# Designing a minibinder against a HicB-like antitoxin

The target is the HicB-like antitoxin of toxin-antitoxin system domain-containing protein from Clostridiales bacterium.

Target sequence: MKKFTYPAVLFYDDEEKCYIIAMFDIGLVTSGETVEQAHNNAREMLDAYLECAYAFETDIPEPSSFDIVCKTHPKEMCVLVESTLNDKNKAV

Starting minibinder: QSESELAELYAEAIRLIESLAERAEDEEKYRALERLRRLIKKQMKRGPPEEMAASVENFAELLERLAKR

The two are predicted to dock like this:
Amino acid sequence: MKKFTYPAVLFYDDEEKCYIIAMFDIGLVTSGETVEQAHNNAREMLDAYLECAYAFETDIPEPSSFDIVCKTHPKEMCVLVESTLNDKNKAV
Amino acid sequence: QSESELAELYAEAIRLIESLAERAEDEEKYRALERLRRLIKKQMKRGPPEEMAASVENFAELLERLAKR
């Protein structure tokens, strides 16, 4: 399977007392108690999304430019979320 | 969105995933659906922030596309 890397925006939500991370290209939002947890949870969700898309052969949205996302979100932290999905045969 | 509306979104997504898993043609589709089901349930247990409602709606849209195949 092809790896995908999506730009994401990460910020702290004072009301919920957690970090929020959002990948706008695929509309996935998740959270975590730490930046690392939020990032890991986003990767888990991305992997689940892609696994379904590959298994059912649906279209996968193209990632936006990281630079453009950073410019449009100057107050938030911008990170990259890279999928961990590999070739299906690697499980052998 | 209200708390009850978010809970209904999660429940609808879970029911759709379970329906698709019953009809899964192969182990790959079944595993993908079960992984997604587990992650959605994990999000429900954490008491999701309002921002996560968009995530559930986007998963439901993906699942609807899968059901149309």

All structures and effects on binding described here are computed, so they are plausible estimates rather than measurements.

## Candidate 1: Leu66Val

Replacing Leu66 in the binder's third helix with valine is predicted to strengthen binding. Leucine lies against target Phe56 and Thr58, whereas the shorter valine reaches only Phe56. Binder Leu62 gains contact with target Ala53 and binder Arg65 a hydrogen bond to target Tyr49, although binder Arg69 loses its bond to the target backbone. The smaller side chain may let its neighbours settle closer. Val66 is carried forward.

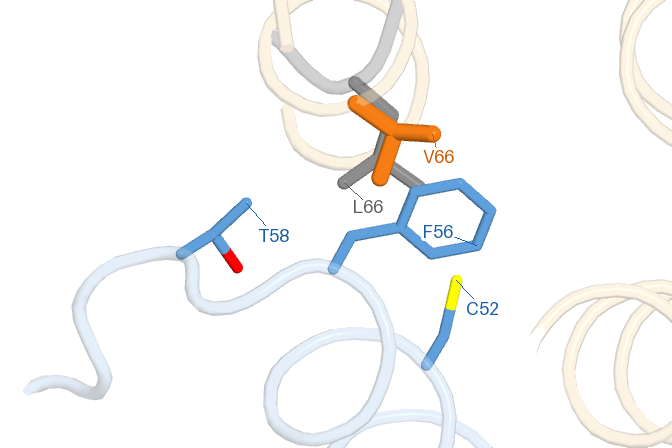
Leu66Val, with the old side chain in gray, the new one in orange, and target Cys52, Phe56 and Thr58 in blue. Throughout, dashed lines are the polar contacts of just the one model drawn; the text goes by what most predictions agree on, which may be fewer bonds.

## Candidate 2: Gln43Arg

With Gln43Arg in the second helix, the candidate is inferior by the score to the best design so far. Glutamine rests on target Met45. Arginine exchanges this contact for hydrogen bonds to target Thr30 and the Asn41 backbone, plus a salt bridge with Glu44. These polar interactions may not repay the cost of removing water from a charged group. Gln43 stays.

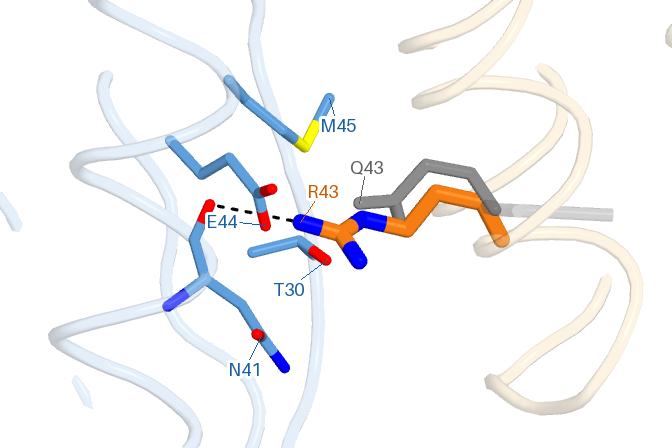
Gln43Arg beside target Thr30, Asn41, Glu44 and Met45.

## Candidate 3: Arg35Ser

The second-helix substitution Arg35Ser leaves predicted binding about the same. Arginine forms salt bridges with target Asp47 and Glu51, while serine only grazes Glu51. The binder shifts, bringing its Ile40 onto target Met45 and drawing its Phe59 off target Leu28 and Met45. Either the salt bridges contribute little or the rearrangement offsets their loss. Arg35 is retained.

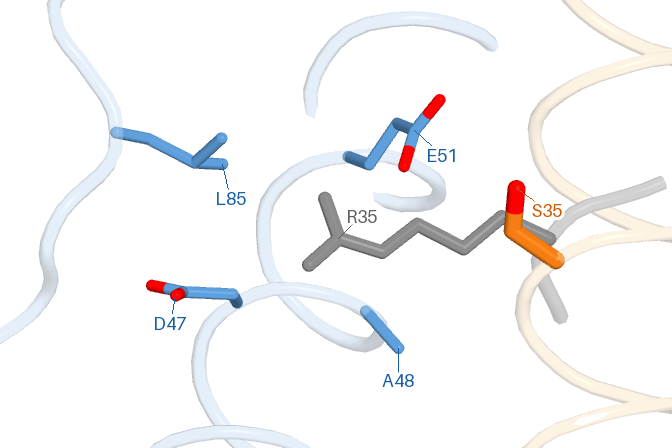
Arg35Ser with target Asp47, Ala48, Glu51 and Leu85.

## Candidate 4: Ala32Lys

Ala32Lys, also in the second helix, is predicted to weaken binding greatly. Alanine's methyl group fits against target Glu51 and Cys52. With lysine, the binder cannot be placed reliably, so its new contacts are unknown. The site probably accommodates a long, charged side chain poorly, even with a glutamate nearby. The substitution is discarded.

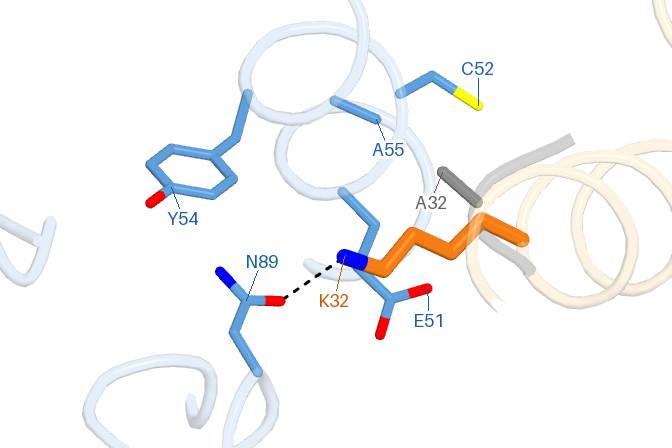
Ala32Lys among target residues including Glu51, Cys52 and Ala55.

## Candidate 5: Asn58Ser

Changing Asn58 in the third helix to serine gives a candidate that is far superior by the score. Asparagine hydrogen-bonds to the backbone of target Gly27, and serine bonds to the backbones of both Ile26 and Gly27. Elsewhere, binder Arg46 gains a salt bridge with target Glu44, while binder Arg35 loses one with target Asp47. A compact hydroxyl side chain seems to suit this stretch of backbone. The best design so far now carries Ser58 and Val66.

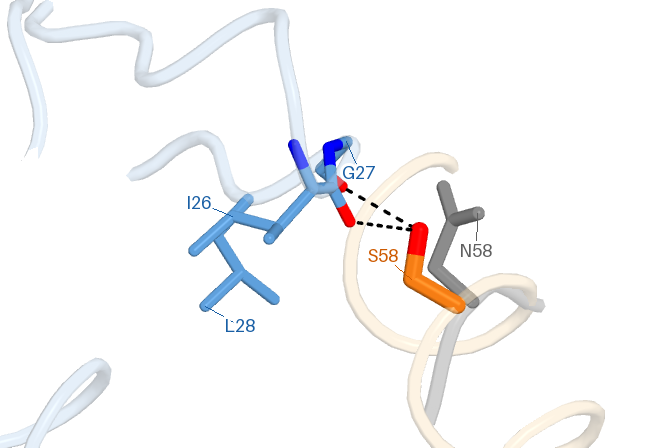
Asn58Ser next to target Ile26, Gly27 and Leu28.

## Candidate 6: Gly47Thr

In the loop between the second and third helices, Gly47Thr is expected to weaken binding. Glycine's backbone hydrogen-bonds to target Ser31, whereas threonine touches and bonds to target Thr30. Binder Arg46 loses its own bond to Thr30, and binder Gln43 its bond to the backbone of target Val29. Threonine may compete with its neighbours or restrict a turn that glycine makes easily. Gly47 remains.

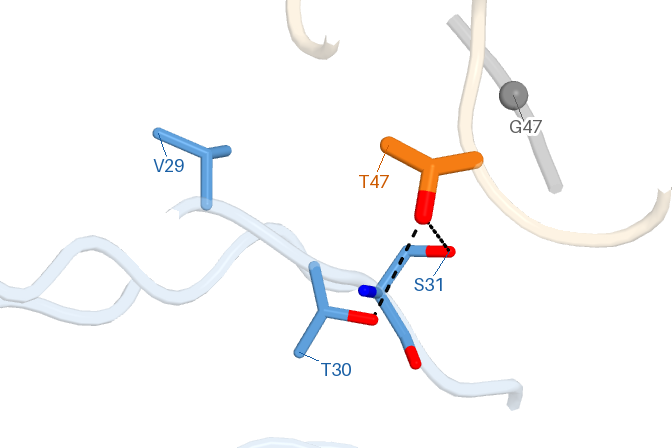
Gly47Thr alongside target Val29, Thr30 and Ser31.

## Candidate 7: Met52Ser

Met52Ser, in the third helix, is inferior by the score. Methionine stretches across a target strand at Val29, Thr30 and Ser31, but serine makes no lasting contact with the target. Lost nonpolar coverage of the strand is the likely cost, and methionine is kept.

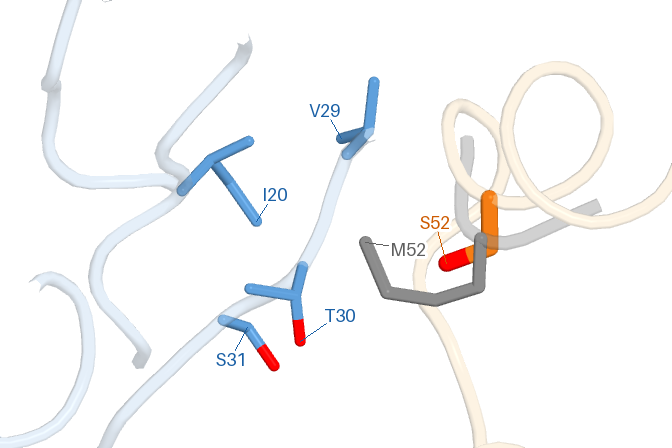
Met52Ser with target Ile20, Val29, Thr30 and Ser31.

## Candidate 8: Pro49Arg

At the start of the third helix, Pro49Arg is roughly level by the score with the best design so far. Neither side chain engages the target consistently, which may explain why such a large chemical change matters so little. Binder Leu36 gains contacts and binder Gly47 loses its hydrogen bond, without evident net effect. Pro49 stays.

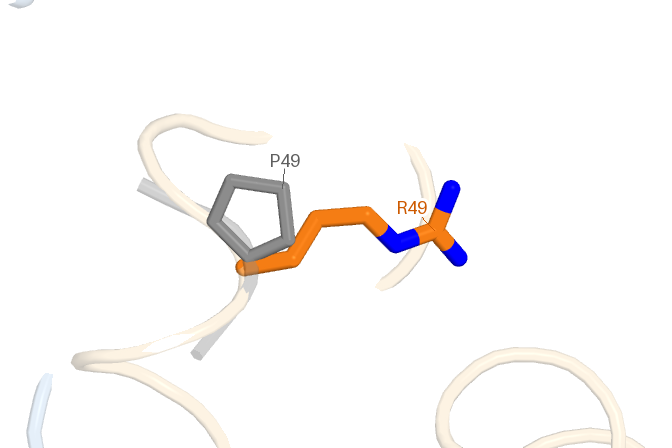
Pro49Arg, with no target residue near enough to be drawn.

## Candidate 9: Ala32Asp

Aspartate in place of the second helix's Ala32 is predicted to weaken binding. It keeps alanine's contact with target Glu51, loses the one with Cys52, and brings two negative charges together. Repulsion plausibly contributes, but positively charged lysine fares worse still, so the position appears to favor a small, uncharged residue. Alanine is retained.

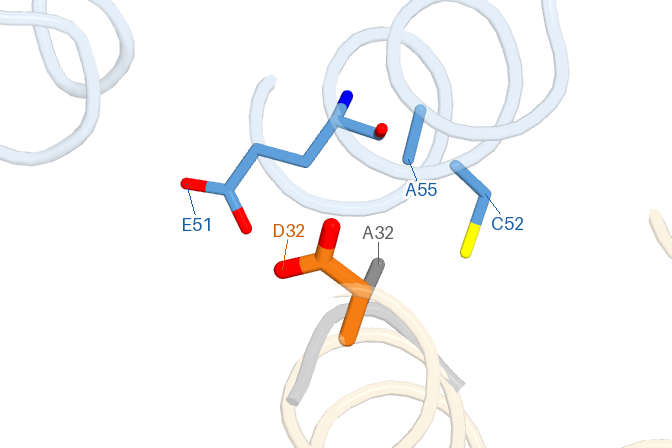
Ala32Asp near target Glu51, Cys52 and Ala55.

## Candidate 10: Pro48Val

The loop substitution Pro48Val proves inferior by the score. Proline nestles against target Glu16 and Ile20, while valine finds no stable partner. Binder Pro49 takes over those contacts, but binder Gln43 loses its hold on target Val29 and Met45. Proline's rigid ring may set a loop shape that positions nearby residues. Valine is not adopted.

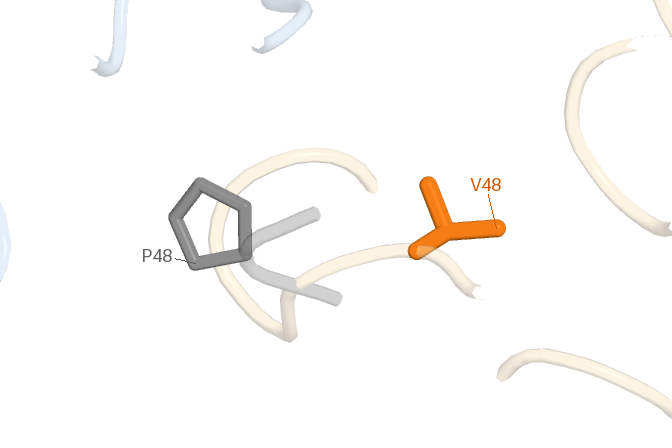
Pro48Val, with the old binder superimposed on the new pose and no target residue close enough to show.

## Candidate 11: Leu33His

A large weakening of binding is predicted for Leu33His in the second helix. Leucine presses on target Phe56, and histidine keeps no regular contact with the target. Little else changes, which suggests that hydrophobic packing against this aromatic residue is important and that polar histidine cannot supply it. Leu33 remains.

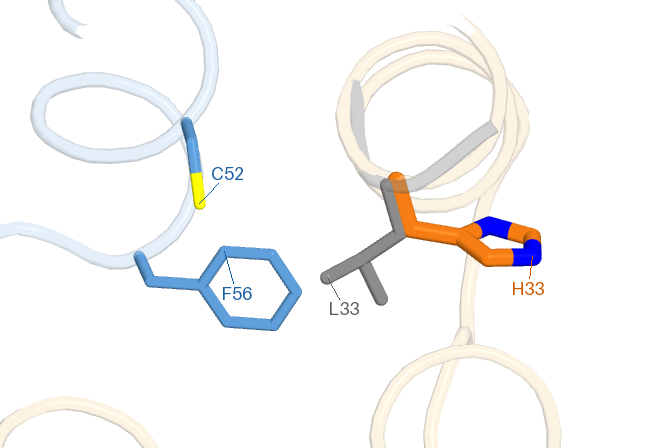
Leu33His beside target Cys52 and Phe56.

## Candidate 12: Leu62Gln

Leu62Gln, in the third helix, makes the candidate far inferior by the score. Leucine occupies a largely nonpolar patch formed by target Tyr49, Cys52 and Ala53. Glutamine instead meets target Thr58 and Asp59, hydrogen-bonding to the latter's backbone, and the binder moves on the target. Leucine seems to be an anchor that a polar amide of similar size cannot replace, and it is kept.

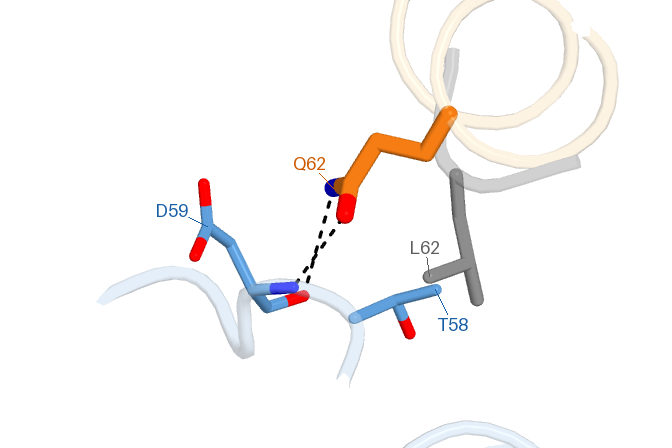
Leu62Gln with target Thr58 and Asp59, the old binder overlaid on the new pose.

## Candidate 13: Pro48Ile

Isoleucine in place of the loop's Pro48 is expected to weaken binding. Like valine, it fails to maintain proline's contacts with target Glu16 and Ile20. Binder Gln43 again loses its bond to target Val29, and binder Arg46 loses its salt bridge with target Glu44. Both results suggest that proline's geometry matters more than hydrophobic bulk. Pro48 stays.

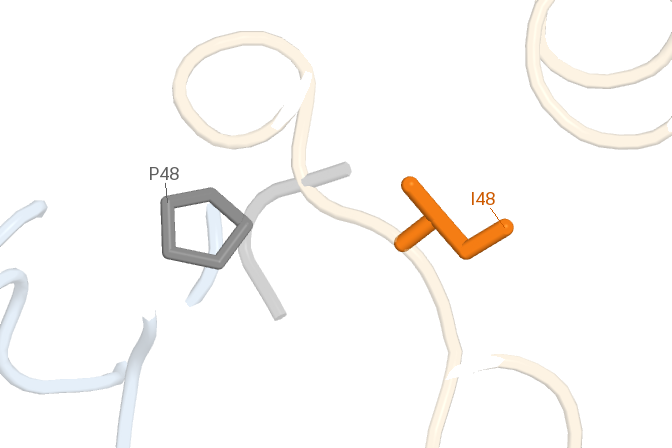
Pro48Ile, with the old binder fitted onto the new pose and no target residue within drawing distance.

## Candidate 14: Leu39Ala

Predicted binding is essentially unchanged by Leu39Ala in the second helix. Leucine touches target Glu44, Met45 and Ala48, whereas alanine merely brushes Ala48. Binder Leu36 gains contact with target Ala48 and Cys52, and binder Lys42 with target Glu44, so neighbours may compensate for the missing bulk. The substitution is not carried forward.

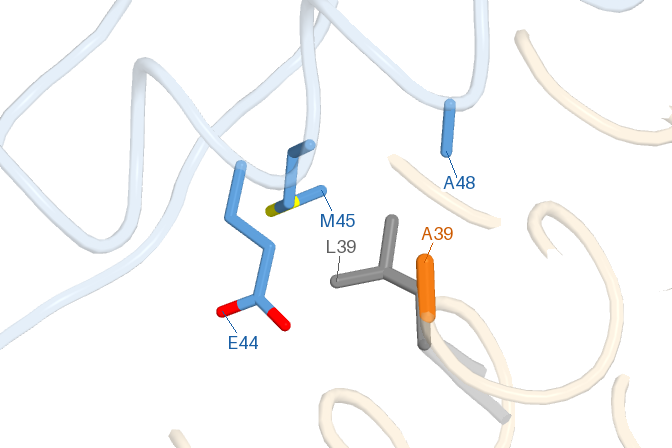
Leu39Ala opposite target Glu44, Met45 and Ala48.

## Candidate 15: Leu39Lys

At the same position, Leu39Lys is far inferior by the score. Lysine still reaches target Glu44 and Ala48 and adds a salt bridge with Glu44, but it loses Met45. Alanine gives up Met45 without penalty, so the likelier problem is a charge placed in a partly nonpolar site. Leucine is retained.

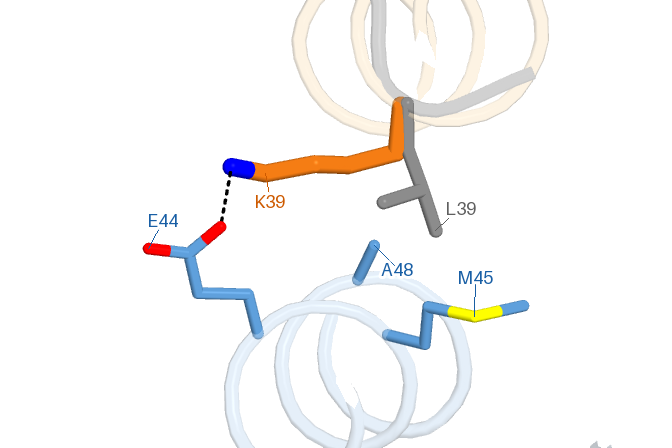
Leu39Lys with target Glu44, Met45 and Ala48.

## Candidate 16: Lys29Ile

Lys29Ile, early in the second helix, is predicted to weaken binding sharply. Both side chains lie against target Ala55 and Phe56. Binder Glu28 loses contact with target Ala55, and binder Leu62 gains one with target Thr58, but these small changes do not explain so large an effect. Lys29 stays.

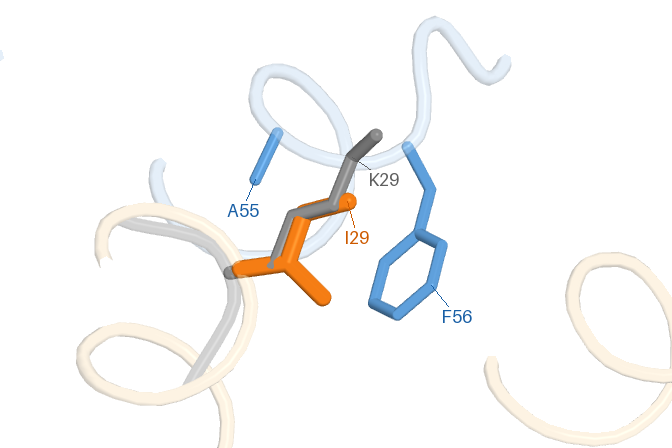
Lys29Ile next to target Ala55 and Phe56.

## The resulting design

The best design overall is candidate 5, which combines Leu66Val and Asn58Ser. It is far superior to the starting design by the score, and its interface is predicted with confidence.

Final sequence: QSESELAELYAEAIRLIESLAERAEDEEKYRALERLRRLIKKQMKRGPPEEMAASVESFAELLERVAKR

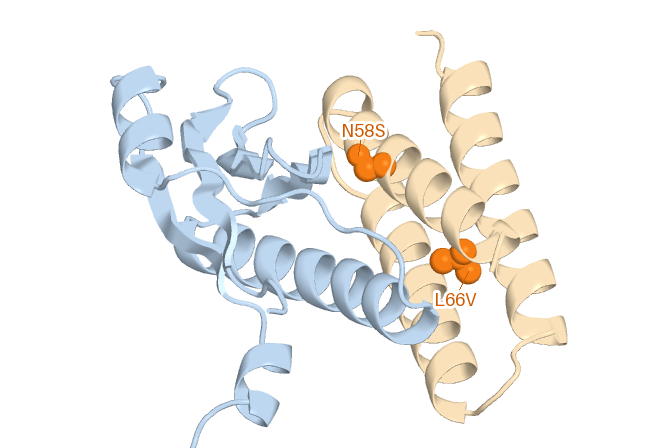
The final complex, with the target in pale blue, the binder in pale orange, and binder Ser58 and Val66 as orange spheres.

## What this target wants from a binder

The predictions favor nonpolar packing along the target helix from Tyr49 to Phe56. On the binder, this means leucines at 33 and 62, a small alanine at 32, and valine rather than leucine at 66. Lysine is strongly preferred to isoleucine at binder position 29, for unclear reasons.

Along target Ile26 to Ser31, they favor a short hydrogen-bonding serine at binder position 58, a long methionine at 52, and glutamine over arginine at 43. The binder's loop does best with Gly47 and Pro48, probably because of their backbone shapes.

Binder positions 35, 39 and 49 tolerate serine, alanine and arginine, respectively. The predictions argue against charge at 32, lysine at 39, polar replacements at 33 and 62, and branched side chains at 47 and 48. An added salt bridge is no guarantee of improvement, since those made from positions 39 and 43 both come with weaker predicted binding.